# A helical minibinder on a DUF924 protein

The binder covers a mostly helical patch, with an adjoining loop, on a DUF924 domain-containing protein from Alphaproteobacteria. It is 70 residues long and meets this surface with its third and fourth helices.

Target sequence: MQATPDTVLDFWFDPAHEPLWFVRDDTFDAAIEERFRSVFEAAARGDLDHWQATPRGALALVIVLDQFSRNLLRGDPATFAQDEKARAIADAALGGGDDERLETATERRFLYMPFMHSERLDDQARCVALFMARGEDQKSLESAIRHRDIIARFGRFPHRNAVLGRTSTPAEAEFLTEPGSSF

Starting binder: MDEKDLEILVKLGKEAGIPKSKVSKFVDNPEYYATELIETAFKNSGDDGLEKKLKKLRKFFKELRKRLKK

Predicted complex (target, then binder):
């Protein structure tokens, strides 16, 4: 079966999968591997860039590049390799008003997620602004503020240091012992 | 957006530190101008002032969104 934006979105937003979005679950990762590895590779190559022609297609492409990358590549530096492309797609979608055309706050949350995953402070401020100006979800706004505060404090996400082969500073190492330091 | 809507937004904007002259810019491009305000709030606010400023900004944007959907 050839994947479509709806194939991706129906899978990701299935209510059974919502509890699995932000945890490690080997069965969920294996399902994504089986169904969507080739979709991820095609998206990374640019073969699916035409999905950007619709708001749902842009959202699906962002999820493939920003979310499926994390399920498919856990523990590998390549996990983050598509983050810049996901941000560019999200940026273009926002320029066209696509977030206003999505039906739910949860869909908008994932369109904005590439900015939350950025180690650039200006992208972080943009994420906070998006949830404040266009989002409806207070928990997402609070999460965006927390992500931004980490980048403001350290210039990077300390929880990525091990995967990326980056040596933690003493301040980062202390932070990593705190609850909620890893995402 | 009617004159009463704009009057409400100007009032809430003033409470959030948004000049009257900038309120119309938020109608045209809310995301862009919100980013500038958030960056400024983070740079200029002390610990106690930041939470209050963000609450007022959230109220302004909530009302802006409501009135843009009319």
């Amino acid at each position: 079966m050839q994947a479509t934006p709806d194939t991706v979105l129906d899978f990701w937003f299935d209510p059974a999968h919502e509890p699995l979005w932000f945890v490690r679950d080997d069965t969920f990762d294996a399902a994504i591997e089986e169904r969507f590895r080739s979709v991820f590779e095609a998206a990374a190559r640019g073969d699916l860039d035409h999905w950007q022609a619709t708001p749902r297609g842009a959202l699906a492409l962002v999820i493939v590049l920003d979310q499926f990358s994390r399920n498919l590549l856990r523990g590998d530096p390549a996990t983050f390799a598509q983050d810049e492309k996901a941000r560019a797609i999200a940026d273009a979608a926002l320029g066209g008003g696509d977030d206003e055309r999505l039906e739910t706050a949860t869909e908008r949350r994932f369109l904005y997620m590439p900015f939350m995953h950025s180690e650039r402070l200006d992208d972080q401020a943009r994420c906070v602004a998006l949830f404040m100006a266009r989002g409806e979800d207070q928990k997402s706004l609070e999460s965006a503020i927390r992500h931004r505060d980490i980048i403001a404090r350290f210039g990077r996400f300390p929880h990525r240091n091990a995967v990326l082969g980056r040596t933690s500073t003493p301040a980062e190492a202390e932070f990593l012992t705190e609850p909620g330091s890893s995402f | 957006m009617d004159e009463k809507d704009l009057e409400i937004l100007v009032k809430l904007g003033k409470e959030a530190g948004i000049p009257k002259s900038k309120v119309s810019k938020f109608v045209d491009n809310p995301e862009y101008y919100a980013t500038e305000l958030i960056e400024t709030a983070f740079k200029n606010s002390g610990d106690d002032g930041l939470e209050k400023k963000l609450k007022k900004l959230r109220k302004f944007f909530k009302e802006l969104r409501k009135r843009l959907k009319k």

All structures and binding outcomes here are computed from models, not measured. Each trial mutates the working design, meaning the best so far, and is compared with it. Every residue mentioned with a number above 70 belongs to the target, and the rest to the binder.

## Around target Met132 and Asp99

Binder Leu54 lightly brushes target Met132 and Ile145. Does the L54M variant outperform the starting design?

No, it is predicted to underperform, and the start remains the working design. The model finds no reliable placement for the variant, so contacts cannot explain the loss.

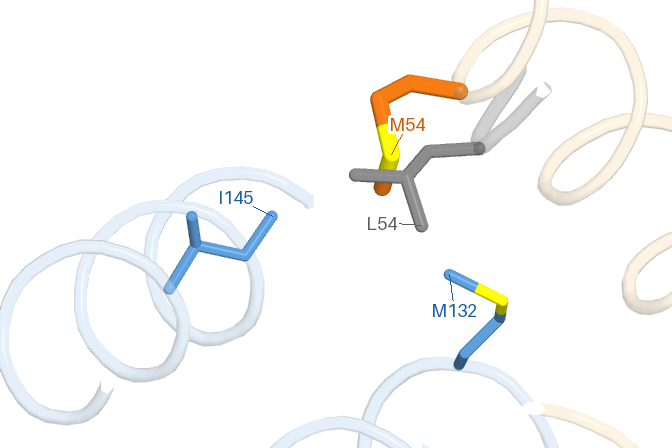
L54M beside target Met132 and Ile145, with the old side chain gray, the new one orange and target residues blue. The close-ups each come from a single predicted structure, whose polar contacts are dashed; only those that persist from model to model count as bonds in the text.

Binder Phe42 rests against target Arg148, while Leu57 grazes Met132. Would F42A with L57N leave binding unaffected?

No, predicted binding drops, and the bound arrangement becomes uncertain. Both mutations remove nonpolar surface, a plausible cause, but their effects cannot be separated.

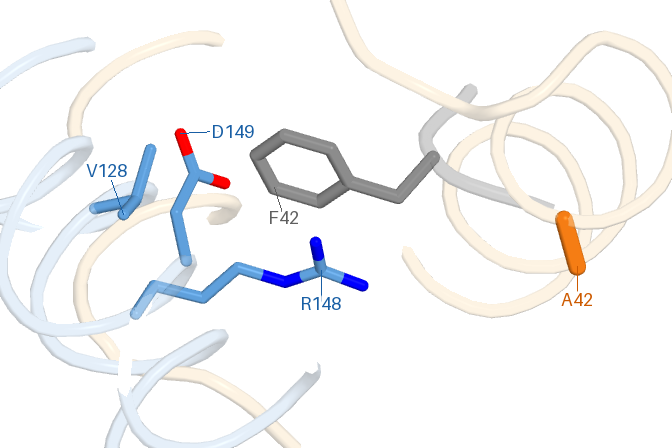
F42A with target Val128, Arg148 and Asp149.

Binder Glu31 forms salt bridges with target Arg126 and Arg134 and touches Leu130, while Leu57 only just reaches Met132. Do E31R and L57I improve complementarity at the interface?

Yes, modelled binding improves, and both enter the working design. Arg31 keeps the Leu130 contact, forms a salt bridge with target Asp99 and hydrogen-bonds to the Leu94 backbone. Ile57 settles against Met132. These gains probably outweigh the old salt bridges and two other lost contacts, binder Ala34 with Ala129 and Arg65 with Ala133, though this trial cannot divide the credit.

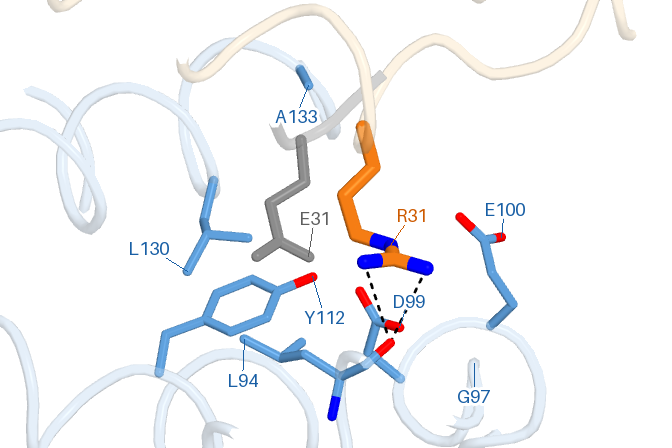
E31R among target Leu94, Asp99, Glu100 and Leu130.

With binder Arg31 now engaging target Leu94, Asp99 and Leu130, and Ile57 against Met132, would you expect R31E with I57N to destabilise the complex?

Yes, the complex is predicted to be much less stable, with no dependable binding geometry. Glutamate cannot pair with the acidic Asp99, and polar asparagine is a poor partner for methionine, so either may contribute.

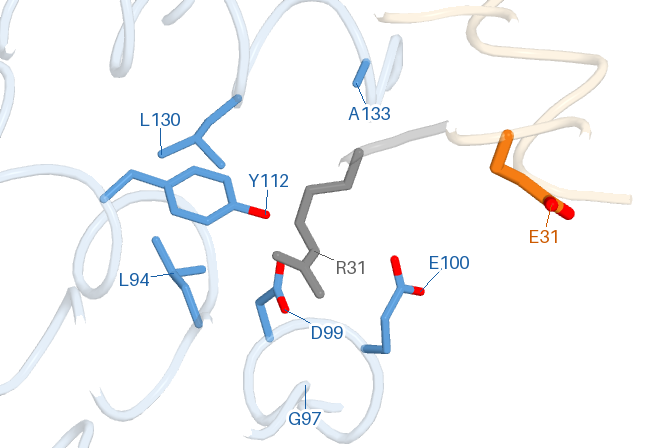
R31E near target Leu94, Asp99 and Leu130.

## The target's helical face and adjoining loop

Binder Thr35 touches target Arg126. Arg58 lies along Met132, Gln138 and Leu141, and hydrogen-bonds to Gln138. Do T35V and R58F reduce binding?

No, they greatly increase predicted binding, and both are carried forward. Val35 sits against target Ala129, while Phe58 covers Met132, Gly135, Gln138 and Leu141. Nonpolar packing here seems worth more than the lost hydrogen bond, although neither mutation is tested alone.

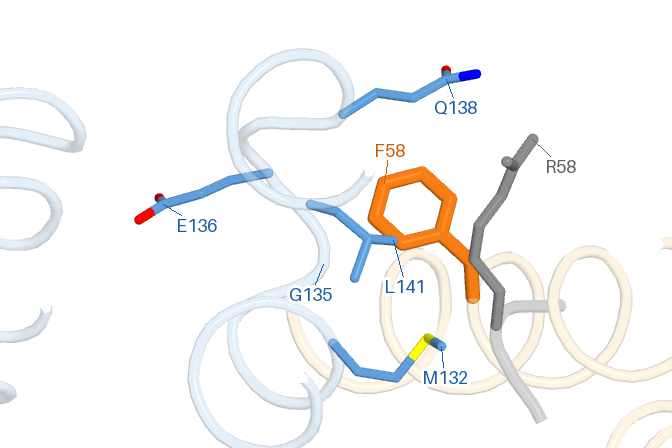
R58F with target Met132, Gly135, Gln138 and Leu141.

Binder Ile38 nestles against target Val128, Ala129 and Met132, and Phe61 against Met132 and Ala133. Is the variant with I38K and F61G predicted to bind more strongly?

No, it is predicted to bind far more weakly and cannot be placed with confidence. Lysine probably brings a charge into a nonpolar patch, while glycine removes an aromatic ring and may loosen the helix.

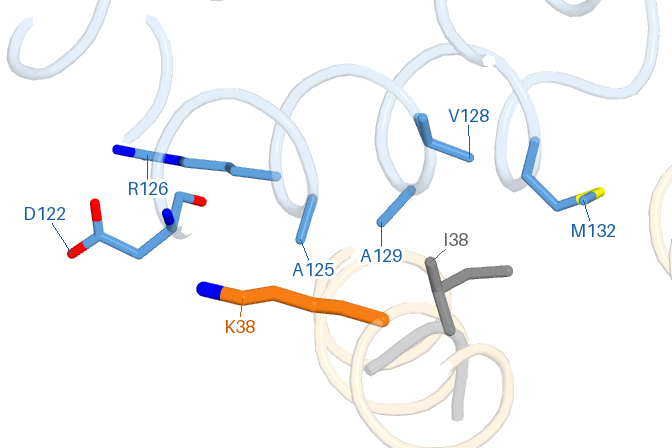
I38K facing target Val128, Ala129 and Met132.

Binder Arg31 holds target Leu94, Asp99 and Leu130, whereas Glu39 scarcely meets Ala125. Is it correct to say that R31E with E39I outperforms the working design?

No, it falls far short in the prediction, with no clear bound position. Losing the Asp99 salt bridge is a plausible cause, and the effect of E39I itself is unknown.

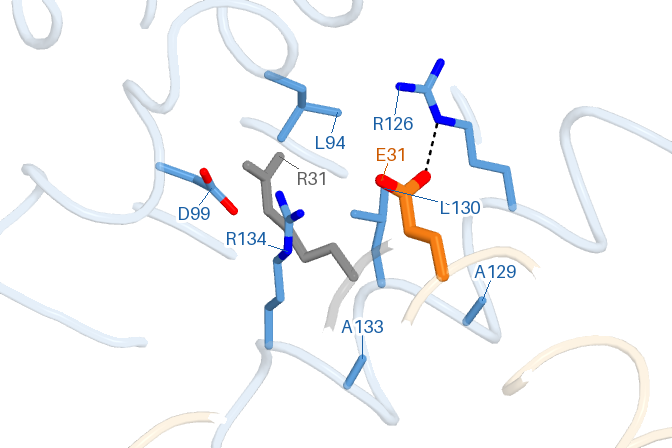
R31E with target Asp99, Arg126, Leu130 and Arg134.

Binder Phe58 spans target Met132, Gly135, Gln138 and Leu141, and Phe61 covers Met132 and Ala133. Is it true that F58N with F61V would leave binding unaffected?

No, computed binding drops sharply. Asn58 only skims Met132, and Val61 keeps Met132 but loses Ala133. Elsewhere, binder Arg31 loses its packing against Asp99, as does Arg65 against Arg134. The smaller side chains probably cannot fill the space that the two rings occupy.

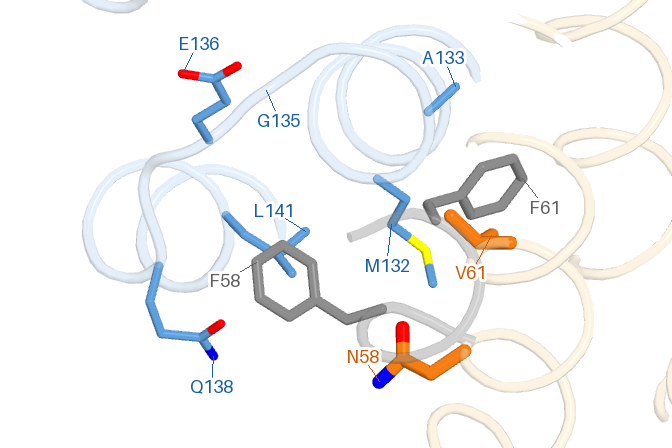
F58N and F61V beside target Met132, Ala133, Gln138 and Leu141.

Binder Ala34 makes glancing contact with target Ala129 and Ala133. Does A34L improve the fit between the proteins?

No, predicted binding becomes much worse, and no convincing complex emerges. The helices probably approach too closely here for leucine, so a light contact need not mean spare room.

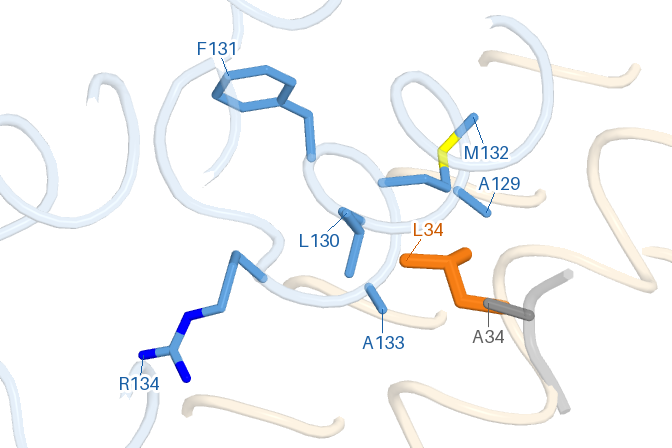
A34L opposite target Ala129, Leu130 and Ala133.

## Both ends of the binder's third helix

Binder Arg31 pairs with target Asp99, bonds to the Leu94 backbone and leans on Leu130. Would you expect R31E alone to destabilise the complex?

Yes, the modelled complex is strongly destabilised. Glu31 touches Leu130 and forms a salt bridge with target Arg134, and binder Lys69 gains one with Glu136, while Phe58 loses Gly135. This isolates position 31 and suggests that the new salt bridges cannot replace arginine's hold on Asp99 and Leu94.

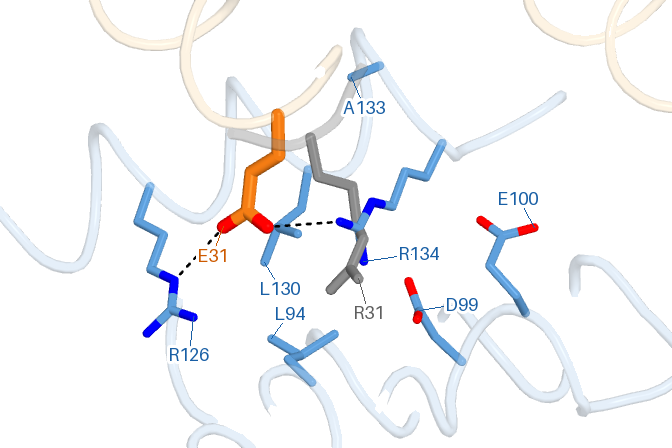
R31E amid target Leu94, Asp99, Leu130 and Arg134.

Binder Phe42 lies against target Val128 and Arg148. Does F42Q reduce binding?

Yes, it greatly reduces predicted binding and leaves the binder's placement uncertain. A flat ring can cover both valine and the long arginine side chain, which flexible, polar glutamine probably does poorly.

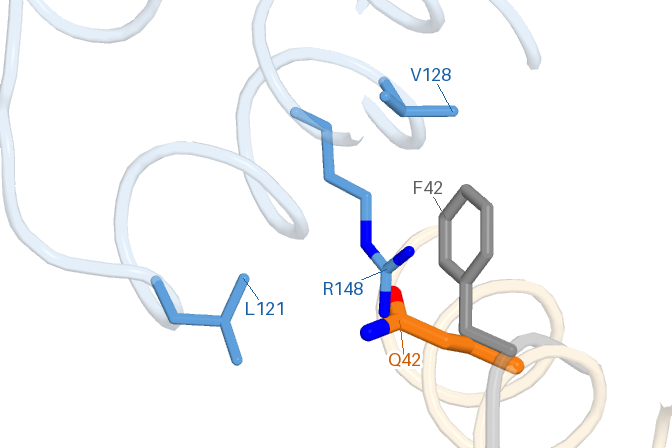
F42Q near target Leu121, Val128 and Arg148.

Binder Arg31 reaches target Leu94, Asp99 and Leu130, and Ile38 contacts Val128, Ala129 and Met132. Is the variant with R31Q and I38M predicted to bind more strongly?

No, much weaker binding is expected, with no trustworthy bound structure. Glutamine lacks the charge to pair with Asp99, and methionine may fit less snugly than branched isoleucine. Either could be responsible.

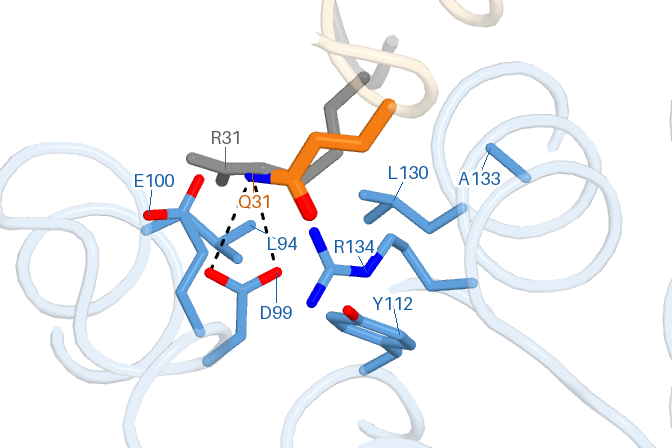
R31Q beside target Leu94, Asp99 and Leu130.

Binder Pro30 grazes target Ala133, while Phe58 rests on Met132, Gly135, Gln138 and Leu141. Does the variant with P30M and F58R outperform the working design?

No, it is predicted to underperform by a wide margin, and its position on the target is unresolved. That fits a preference for phenylalanine at 58, but replacing the rigid proline may also matter.

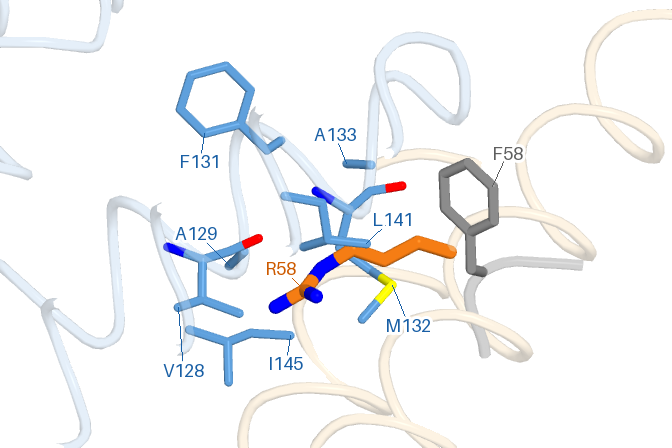
F58R with target Met132, Leu141 and Ile145.

## The margins of the interface

Binder Ala41 has no consistent contact with the target. Would A41L leave binding unaffected?

No, predicted binding rises, and Leu41 joins the working design. It makes no lasting target contact either, although binder Ala34 now sits against Ala133. Direct contacts do not explain the gain, but leucine may steady the binder's own helices.

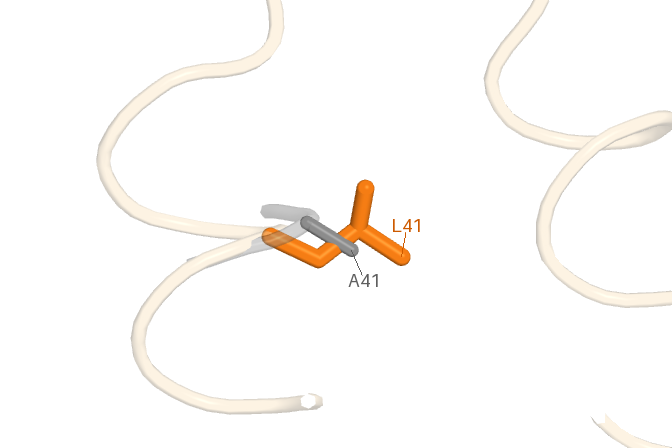
A41L, with no target residue close enough to be drawn.

Binder Phe42 now touches target Ala125 as well as Val128 and Arg148. Does F42Q improve complementarity in this setting?

No, modelled binding worsens greatly. Gln42 still reaches Ala125 and Arg148 but loses Val128, and binder Ile38 parts from Met132. The ring therefore seems to support neighbouring packing as well as its own.

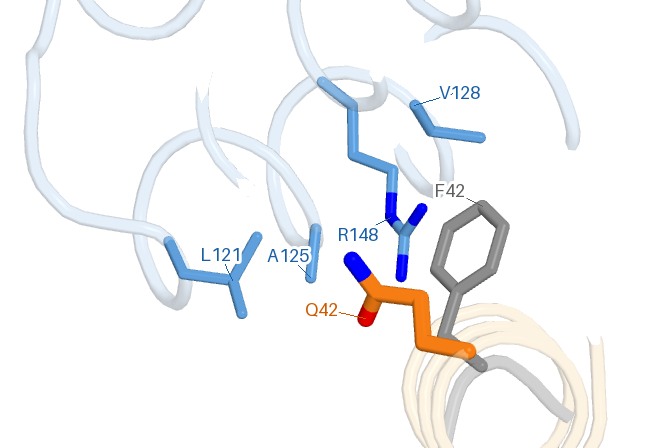
F42Q alongside target Ala125, Val128 and Arg148.

Binder Arg65 forms a salt bridge with target Glu100, hydrogen-bonds to the Ala133 backbone and lies against Arg134, another positive residue. Would you expect R65L to destabilise the complex?

Yes, a large loss of stability is predicted. Leu65 touches Ala133 and Arg134 but makes neither polar bond. Binder Leu54 also loses Met132, and Phe58 and Lys62 lose Gly135. Arginine's bonds apparently outweigh any repulsion from Arg134.

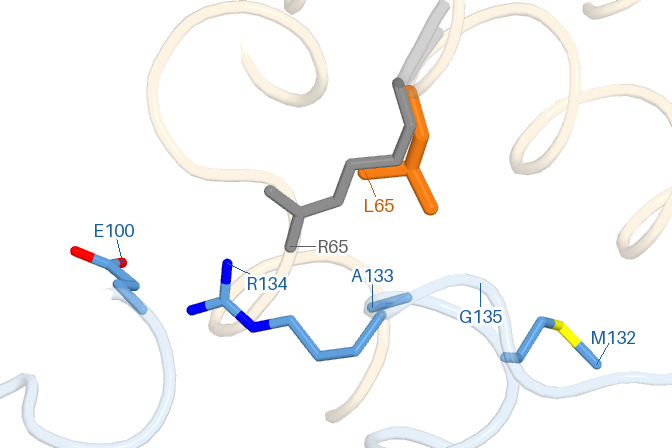
R65L among target Glu100, Ala133, Arg134 and Gly135.

## The whole interface

The best design overall carries E31R, T35V, A41L, L57I and R58F. It is predicted to bind far better than the start, with a confidently modelled interface.

Final binder: MDEKDLEILVKLGKEAGIPKSKVSKFVDNPRYYAVELIETLFKNSGDDGLEKKLKKIFKFFKELRKRLKK

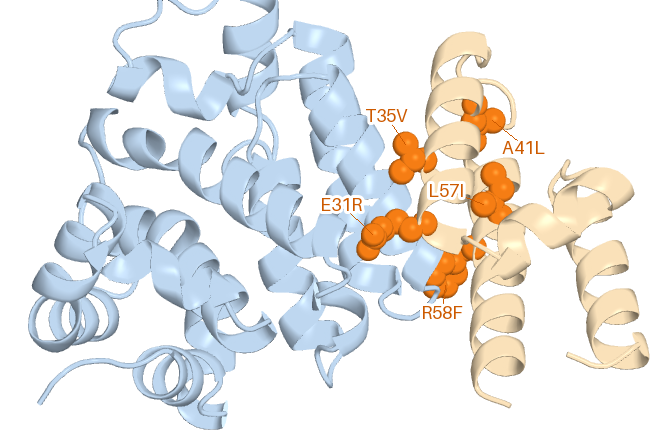
The final complex, with the target pale blue, the binder pale orange and side chains that differ from the start as orange spheres.

The predictions favor a nonpolar centre around target Met132, supplied by binder Ile38, Leu54, Ile57, Phe58 and Phe61. Val35 extends it over target Ala129, and the ring of Phe42 over Ala125, Val128 and Arg148. At the edge they favor two arginines, each combining a salt bridge with a backbone hydrogen bond: Arg31 with target Asp99 and Leu94, and Arg65 with Glu100 and Ala133. They also prefer a small alanine at binder position 34 and a leucine at 41, away from direct contact.

Single mutations argue for avoiding glutamate at 31, leucine at 34 or 65, glutamine at 42 and methionine at 54. Less certainly, because the evidence comes from paired mutations, the predictions also disfavor charged or polar side chains at 38, 57 and 58, and small ones at 61.